Q: The target is a glutaredoxin family protein from Tessaracoccus, and the chain shown may be only one domain of it. The binder is an antibody Fv, with a heavy chain (H:) and a light chain (L:). These are the sequences.
Target: MAPAARVRLLTRSGCHLCEDAERIVQRTCQARGATYALVDVDSDEALKAEFSDHVPVLIIDDVVRSYWFVDEAALANWL
Starting design, VH then VL: VH: DVKLVESGGGLVKPGGSLKLSCAASGFTFKYSTMSWVRQTPEKRLEWVAIIFHNSNVKYYSDSVKGRFTISRDNAKNTLYLQMSSLKSEDTAMYYCTRIITTDGGQPVIDYWGQGTSVTVSS VL: DIQMTQSPASLSASVGETVTITCRASGNIYKFLAWYQQKQGKSPQLLVYNADTLDDGVPSRFSGSGSGTQYSLKINSLQPEDFGSYYCQHNYGLPFTFGGGTKLEIK
Where does the binder sit?

A: Glutaredoxins are small proteins that carry out thiol-disulfide chemistry. The starting heavy chain covers target residues D53 and H54 in a loop, Y67 at the end of a strand, and W68 just after it. H:T33, H:F52, H:I99 and H:P107 all lie against target W68, while H:H53 and H:V57 reach target Y67. The light chain covers a helix through H16, L17 and D20, using L:Y30, L:F32 and L:Y92, and its L:L94 and L:F96 meet target F69. Structures and changes in binding alike are predicted here, not measured. Numbers run sequentially along each chain, not by an antibody scheme. The working design is the best one so far, and each mutant is compared with it.

Q: If we introduce L:Y92R, in CDR-L3, should we expect the binder to improve?

A: No, expect no meaningful change in predicted binding, so Y92 stays. The tyrosine lies against target H16, L17 and D20 and hydrogen-bonds to D20. Arginine swaps this for a salt bridge to D20, but it also sits near the like-charged target R23, and L:Y30 loses its contact with H16. The gain in charge pairing probably offsets the lost contact.

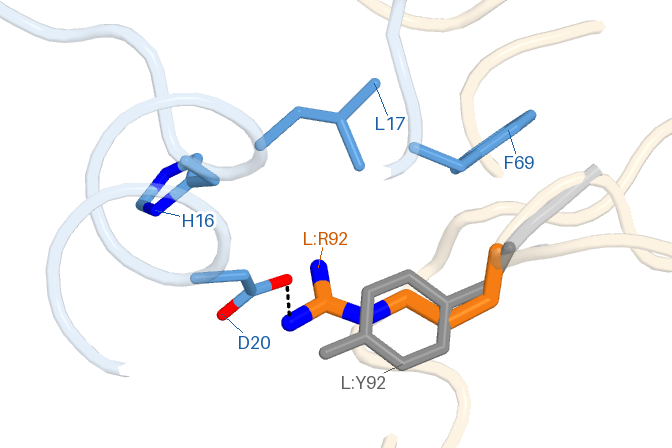
L:Y92R, with the old side chain in gray, the new one in orange and target residues H16, L17, D20 and F69 in blue. Dashes in these pictures mark polar contacts in a single prediction; the description keeps to bonds found in a majority of the models.

Q: Consider H:V57I in CDR-H2, H:T101V in CDR-H3 and L:F96W in CDR-L3, made together. Do they raise, lower, or preserve predicted binding to the target?

A: They raise it, and all three are carried forward. V57 touches only target Y67, whereas I57 also reaches R65 and S66. V101 gives up a hydrogen bond to the backbone of D53 but now touches W68 as well as D53. W96 moves from target F69 to W68. Nearby, H:Y59 gains a hydrogen bond to the backbone of Y67 and a contact with F69. Broader nonpolar contact is a plausible reason, though the mutant can't say which replacement matters most.

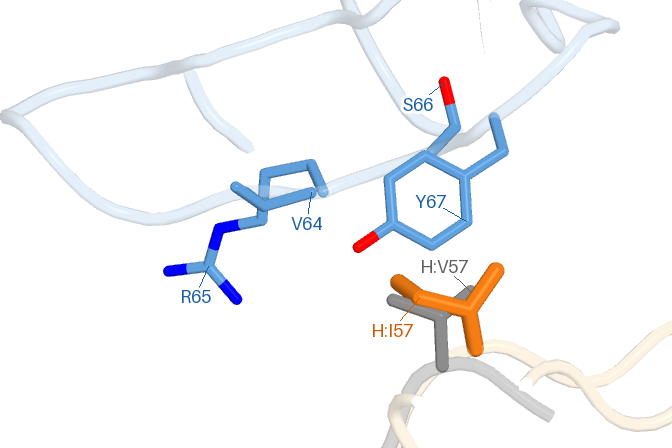
H:V57I beside target residues V64, R65, S66 and Y67.

Q: Does L:Y92H reduce the binder's predicted affinity for the target?

A: Yes, predicted affinity seems to decrease, and Y92 is kept. In the working design this tyrosine lies against target H16 and L17 and hydrogen-bonds to D20. The model can't place the histidine reliably, so its contacts are unknown. Histidine is a smaller ring, and may not cover the helix as tyrosine does.

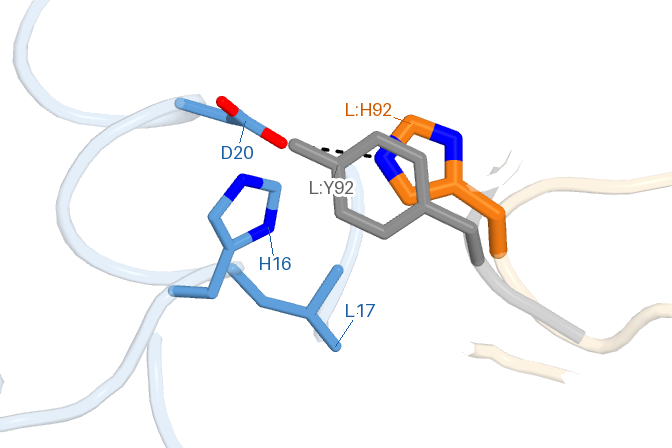
L:Y92H beside target residues H16, L17 and D20.

Q: Tell me what L:Y30S and L:F32W, both in CDR-L1, do to predicted affinity when combined with L:Y92M.

A: They lower it, and none is kept. S30 makes only marginal contact with target H16, where Y30 lay flush. W32 does well by itself, touching H16 as well as L17. M92 keeps H16 but loses both L17 and the hydrogen bond to D20. The likely cost is the loss of aromatic and polar contact at 30 and 92, although the three changes can't be separated.

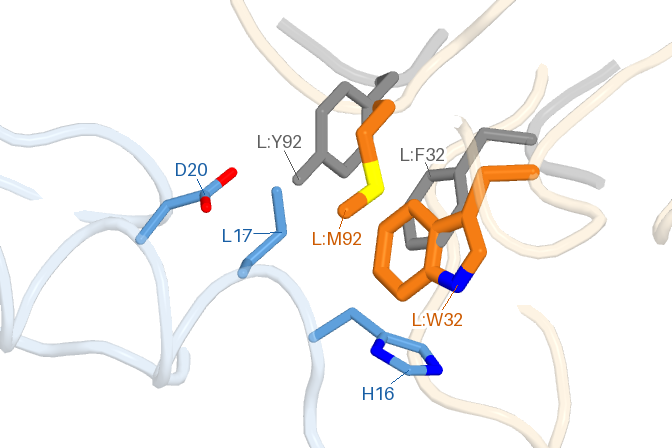
L:Y92M and L:F32W beside target residues H16, L17 and D20.

Q: Would H:N54D in CDR-H2, together with L:G93S in CDR-L3, disrupt predicted binding to the target?

A: No, the pair enhances predicted binding, and both join the working design. N54 lies against target Y67, while D54 forms a hydrogen bond to it. At light-chain position 93, glycine and serine alike only graze target F69. The new hydrogen bond may explain the gain, but the serine came with it and can't be ruled out.

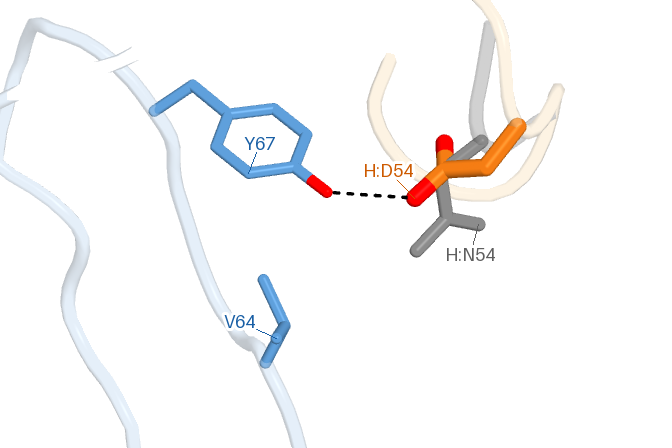
H:N54D beside target residues V64 and Y67.

Q: If we introduce H:I57T and L:L94P, should we expect the binder to improve?

A: No, expect a large decline in predicted binding; I57 and L94 remain. I57 now spans target V64, R65, S66 and Y67, and L94 covers F69. Neither new residue is placed with confidence. Threonine is more polar than isoleucine and may suit this strand less well, but the proline could be equally to blame.

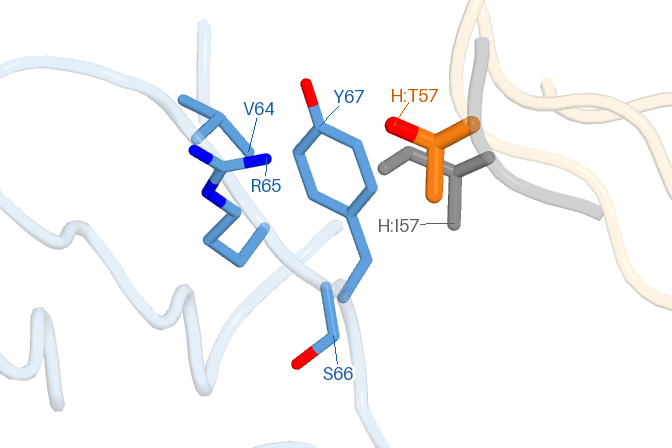
H:I57T beside target residues V64, R65, S66 and Y67.

Q: Consider H:P107G in CDR-H3 and L:N91L in CDR-L3. Do they raise, lower, or preserve predicted binding to the target?

A: They lower it, so the working design is unchanged. P107 lies against target W68, and G107 hardly reaches it. At light-chain position 91, both asparagine and leucine make only slight contact with F69. Elsewhere, H:T33 loses W68 and H:D54 loses its hydrogen bond to Y67. Glycine has no side chain to offer the tryptophan, which is a likely part of the cost.

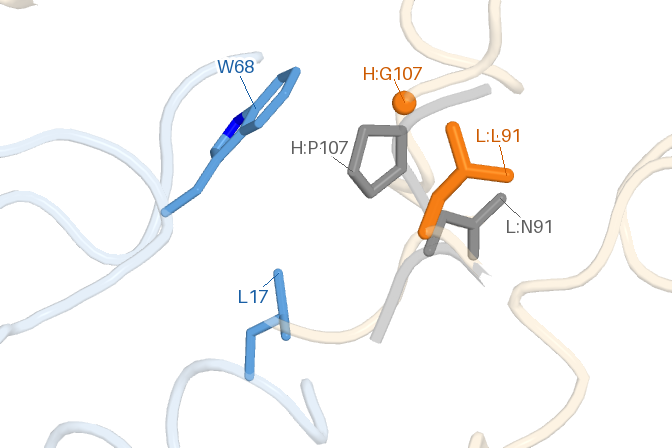
H:P107G and L:N91L, with target residues L17 and W68.

Q: Do H:T33V, H:I57V and H:P107L reduce the binder's predicted affinity for the target?

A: Yes, predicted affinity seems to fall a long way, and all three are rejected. T33 and P107 both rest on target W68, and I57 covers V64 to Y67. None of the new side chains gets a dependable position. All three stay nonpolar or become so, which suggests that greasiness alone isn't enough and that size and shape count too. V57 was also the starting residue, so the fall needn't come from there.

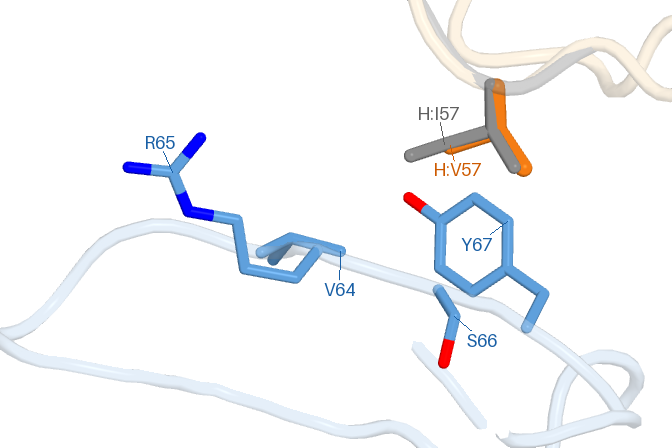
H:I57V, laid onto the earlier design's pose, beside target residues V64, R65, S66 and Y67.

Q: Tell me what H:I57R, H:Y59R and H:V101I do to predicted affinity for the target.

A: They lower it sharply, and the working design stands. I57 covers the strand from V64 to Y67, Y59 uses its side chain to hydrogen-bond to the backbone of target Y67 and F69, and V101 touches D53 and W68. The replacements have no trustworthy placement. Two arginines add positive charge close to target R65, a probable source of repulsion, though the contribution of I101 is unknown.

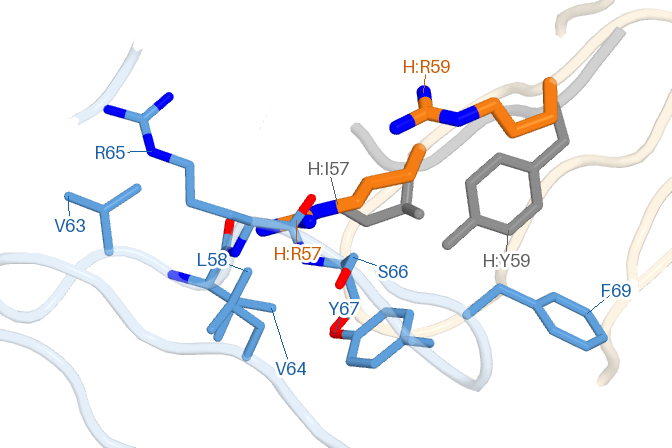
H:I57R and H:Y59R, laid onto the earlier design's pose, with target residues L58, V63, V64, R65, S66, Y67 and F69.

Q: Would H:T33F in CDR-H1 and H:H53L in CDR-H2 disrupt predicted binding to the target?

A: Yes, predicted binding is badly disrupted, and T33 and H53 stay. T33 is a small residue against target W68, and H53 lies against H54 and Y67. The model finds no reliable position for either newcomer. Phenylalanine is much larger than threonine and may crowd the space by W68, but the loss of the polar histidine could matter as much.

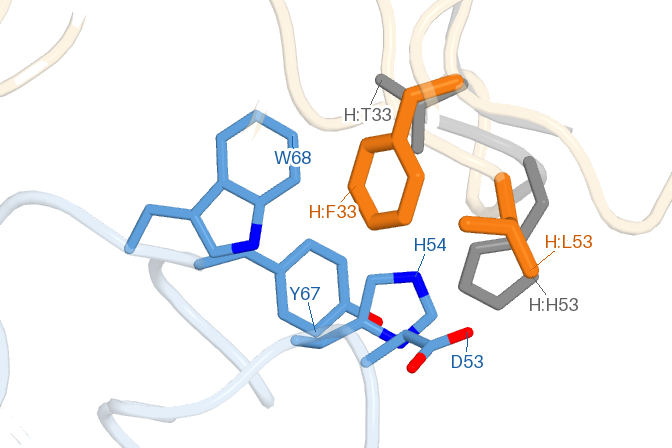
H:T33F and H:H53L, laid onto the earlier design's pose, with target residues D53, H54, Y67 and W68.

Q: If we introduce H:I99T, a single change in CDR-H3, should we expect the binder to improve?

A: No, expect a large decline in predicted binding, so I99 is retained. Both isoleucine and threonine touch target W68. What disappears is elsewhere: H:Y59 loses its hydrogen bonds to the backbone of Y67 and F69, while H:D54 gains a contact with Y67. Threonine is smaller and more polar, so it probably makes a poorer partner for tryptophan. Because nothing else was changed, the predicted loss belongs to this position.

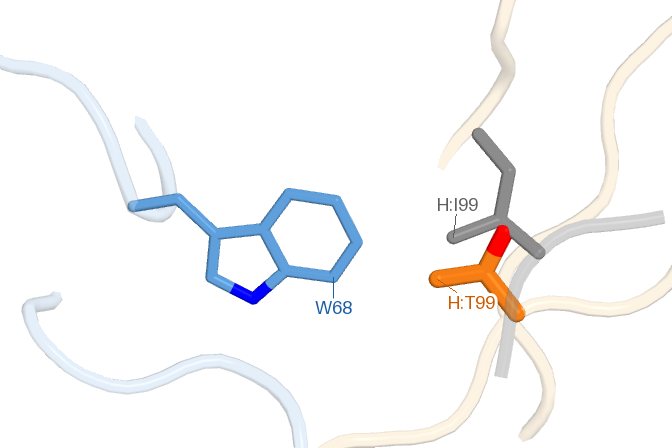
H:I99T beside target residue W68.

Q: Consider H:F52I in CDR-H2 with H:G105L and H:P107E in CDR-H3. Do they raise, lower, or preserve predicted binding to the target?

A: They lower it greatly, and none is adopted. F52 lies against target Y67 and W68, P107 against W68, and G105 just brushes L17. None of the three new side chains is confidently placed. Glutamate brings a charge to a spot that had nonpolar contact with tryptophan, which is one likely cost among several.

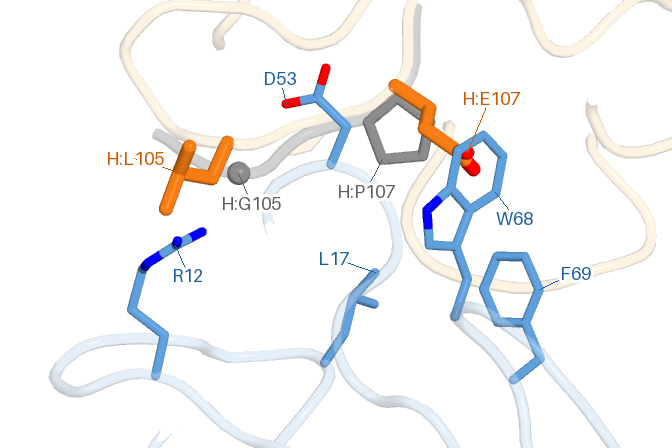
H:G105L and H:P107E, laid onto the earlier design's pose, with target residues R12, L17, D53, W68 and F69.

Q: Do H:H53K, H:D54E and L:Y30Q reduce the binder's predicted affinity for the target?

A: Yes, predicted affinity seems to decrease, and the working design keeps its own residues. K53 still touches target H54 but loses Y67. E54 has no lasting contact, so the hydrogen bond from D54 to Y67 is gone. Q30 trades its contact with H16 for a hydrogen bond. H:I57 also loses R65, and L:Y92 loses L17. Glutamate has the same charge as aspartate but is longer, so length probably matters at 54.

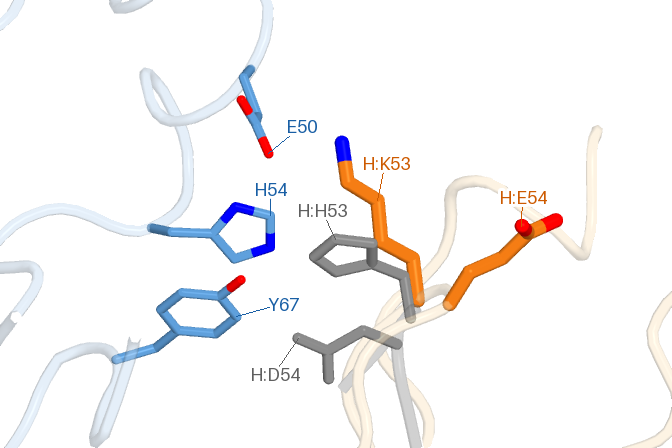
H:H53K and H:D54E beside target residues E50, H54 and Y67.

Q: Tell me what H:G105Y, a lone change in CDR-H3, does to predicted affinity for the target.

A: It raises it, and Y105 is carried forward. G105 barely meets target L17. Y105 lies against R12, G14 and C15, a loop the heavy chain hadn't been using. A large aromatic side chain where there was none probably adds useful contact surface, and as the only change it can take the credit.

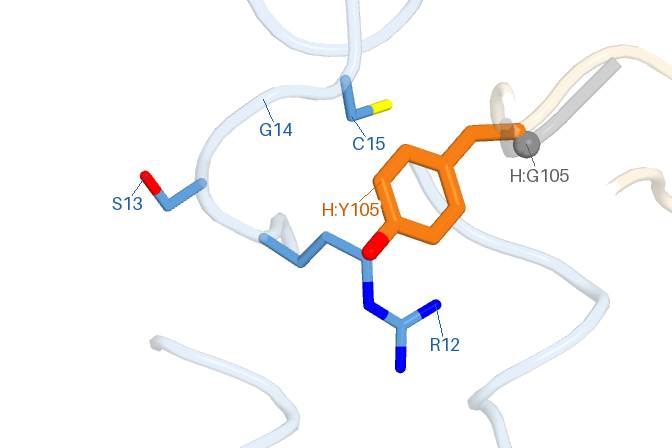
H:G105Y beside target residues R12, S13, G14 and C15.

Q: Would H:S32A in CDR-H1 and H:G104D in CDR-H3 disrupt predicted binding to the target?

A: No, the pair enhances predicted binding, and both are kept. Neither position has a stable contact with the target before or after the change, so the contacts don't explain the gain, and the two can't be told apart.

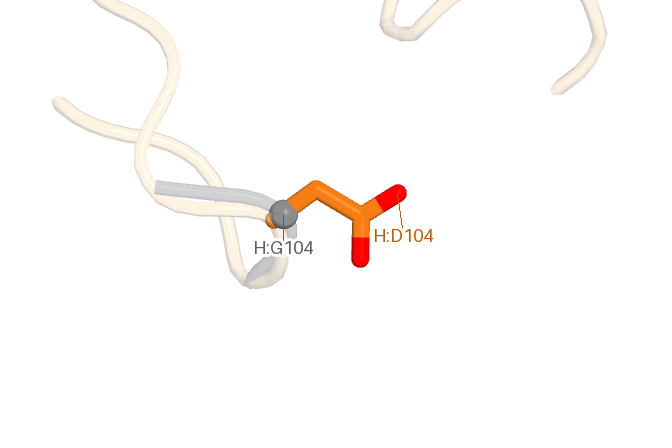
H:G104D, with no target residue close enough to be drawn.

Q: Which design is the overall best, then?

A: It is the working design that includes this pair. It carries H:S32A, H:N54D, H:V57I, H:T101V, H:G104D, H:G105Y, L:G93S and L:F96W, and is predicted to bind far better than the start, with a confidently modelled interface. Whether it binds in reality is unknown.
Final design, VH then VL: VH: DVKLVESGGGLVKPGGSLKLSCAASGFTFKYATMSWVRQTPEKRLEWVAIIFHDSNIKYYSDSVKGRFTISRDNAKNTLYLQMSSLKSEDTAMYYCTRIIVTDDYQPVIDYWGQGTSVTVSS VL: DIQMTQSPASLSASVGETVTITCRASGNIYKFLAWYQQKQGKSPQLLVYNADTLDDGVPSRFSGSGSGTQYSLKINSLQPEDFGSYYCQHNYSLPWTFGGGTKLEIK

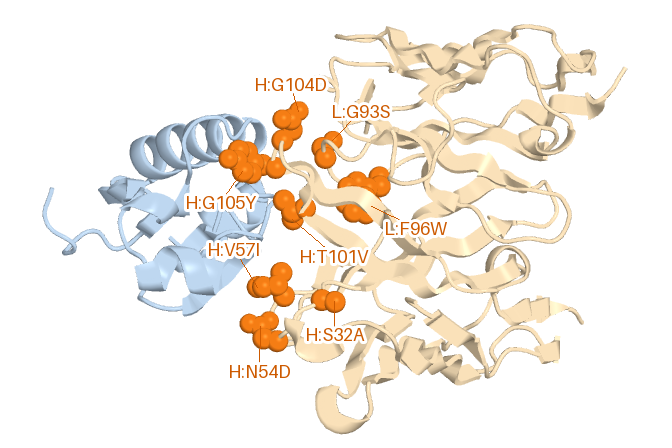
The whole final complex, with the target in pale blue, the binder in pale orange and the side chains that differ from the start as orange spheres.

Q: What does this target want from a binder?

A: The predictions favor a heavy chain that closes around target W68 and Y67 with well-fitted, mostly nonpolar side chains. H:I99 is the clearest case, since threonine alone is costly there. H:P107 lies on the same tryptophan, and glycine, leucine and glutamate all coincide with declines, though always in company. H:T33 and H:F52 also appear worth keeping, on similarly shared evidence.

Along the strand from V64 to Y67, isoleucine at H:57 is favored. Threonine, valine and arginine there all appear in weaker mutants, but never alone. Arginines near target R65 look especially unwise. Beside them, H:D54 offers a short acidic side chain to Y67, H:H53 lies between H54 and Y67, and H:Y59 holds the backbone of Y67 and F69.

The loop at R12, G14 and C15 favors a large aromatic residue, as H:Y105 shows by itself. On the helix, L:Y92 serves H16, L17 and D20 together. Arginine is predicted to match it by pairing with D20, while histidine falls short. L:Y30 and L:F32 support that contact, and L:L94 covers F69.

What to avoid, then, is shrinking or charging the side chains around W68, adding positive charge near R65, and assuming that any greasy residue will fit. The benefit of H:A32 and H:D104 remains unexplained, so it is better treated as a result than as a rule.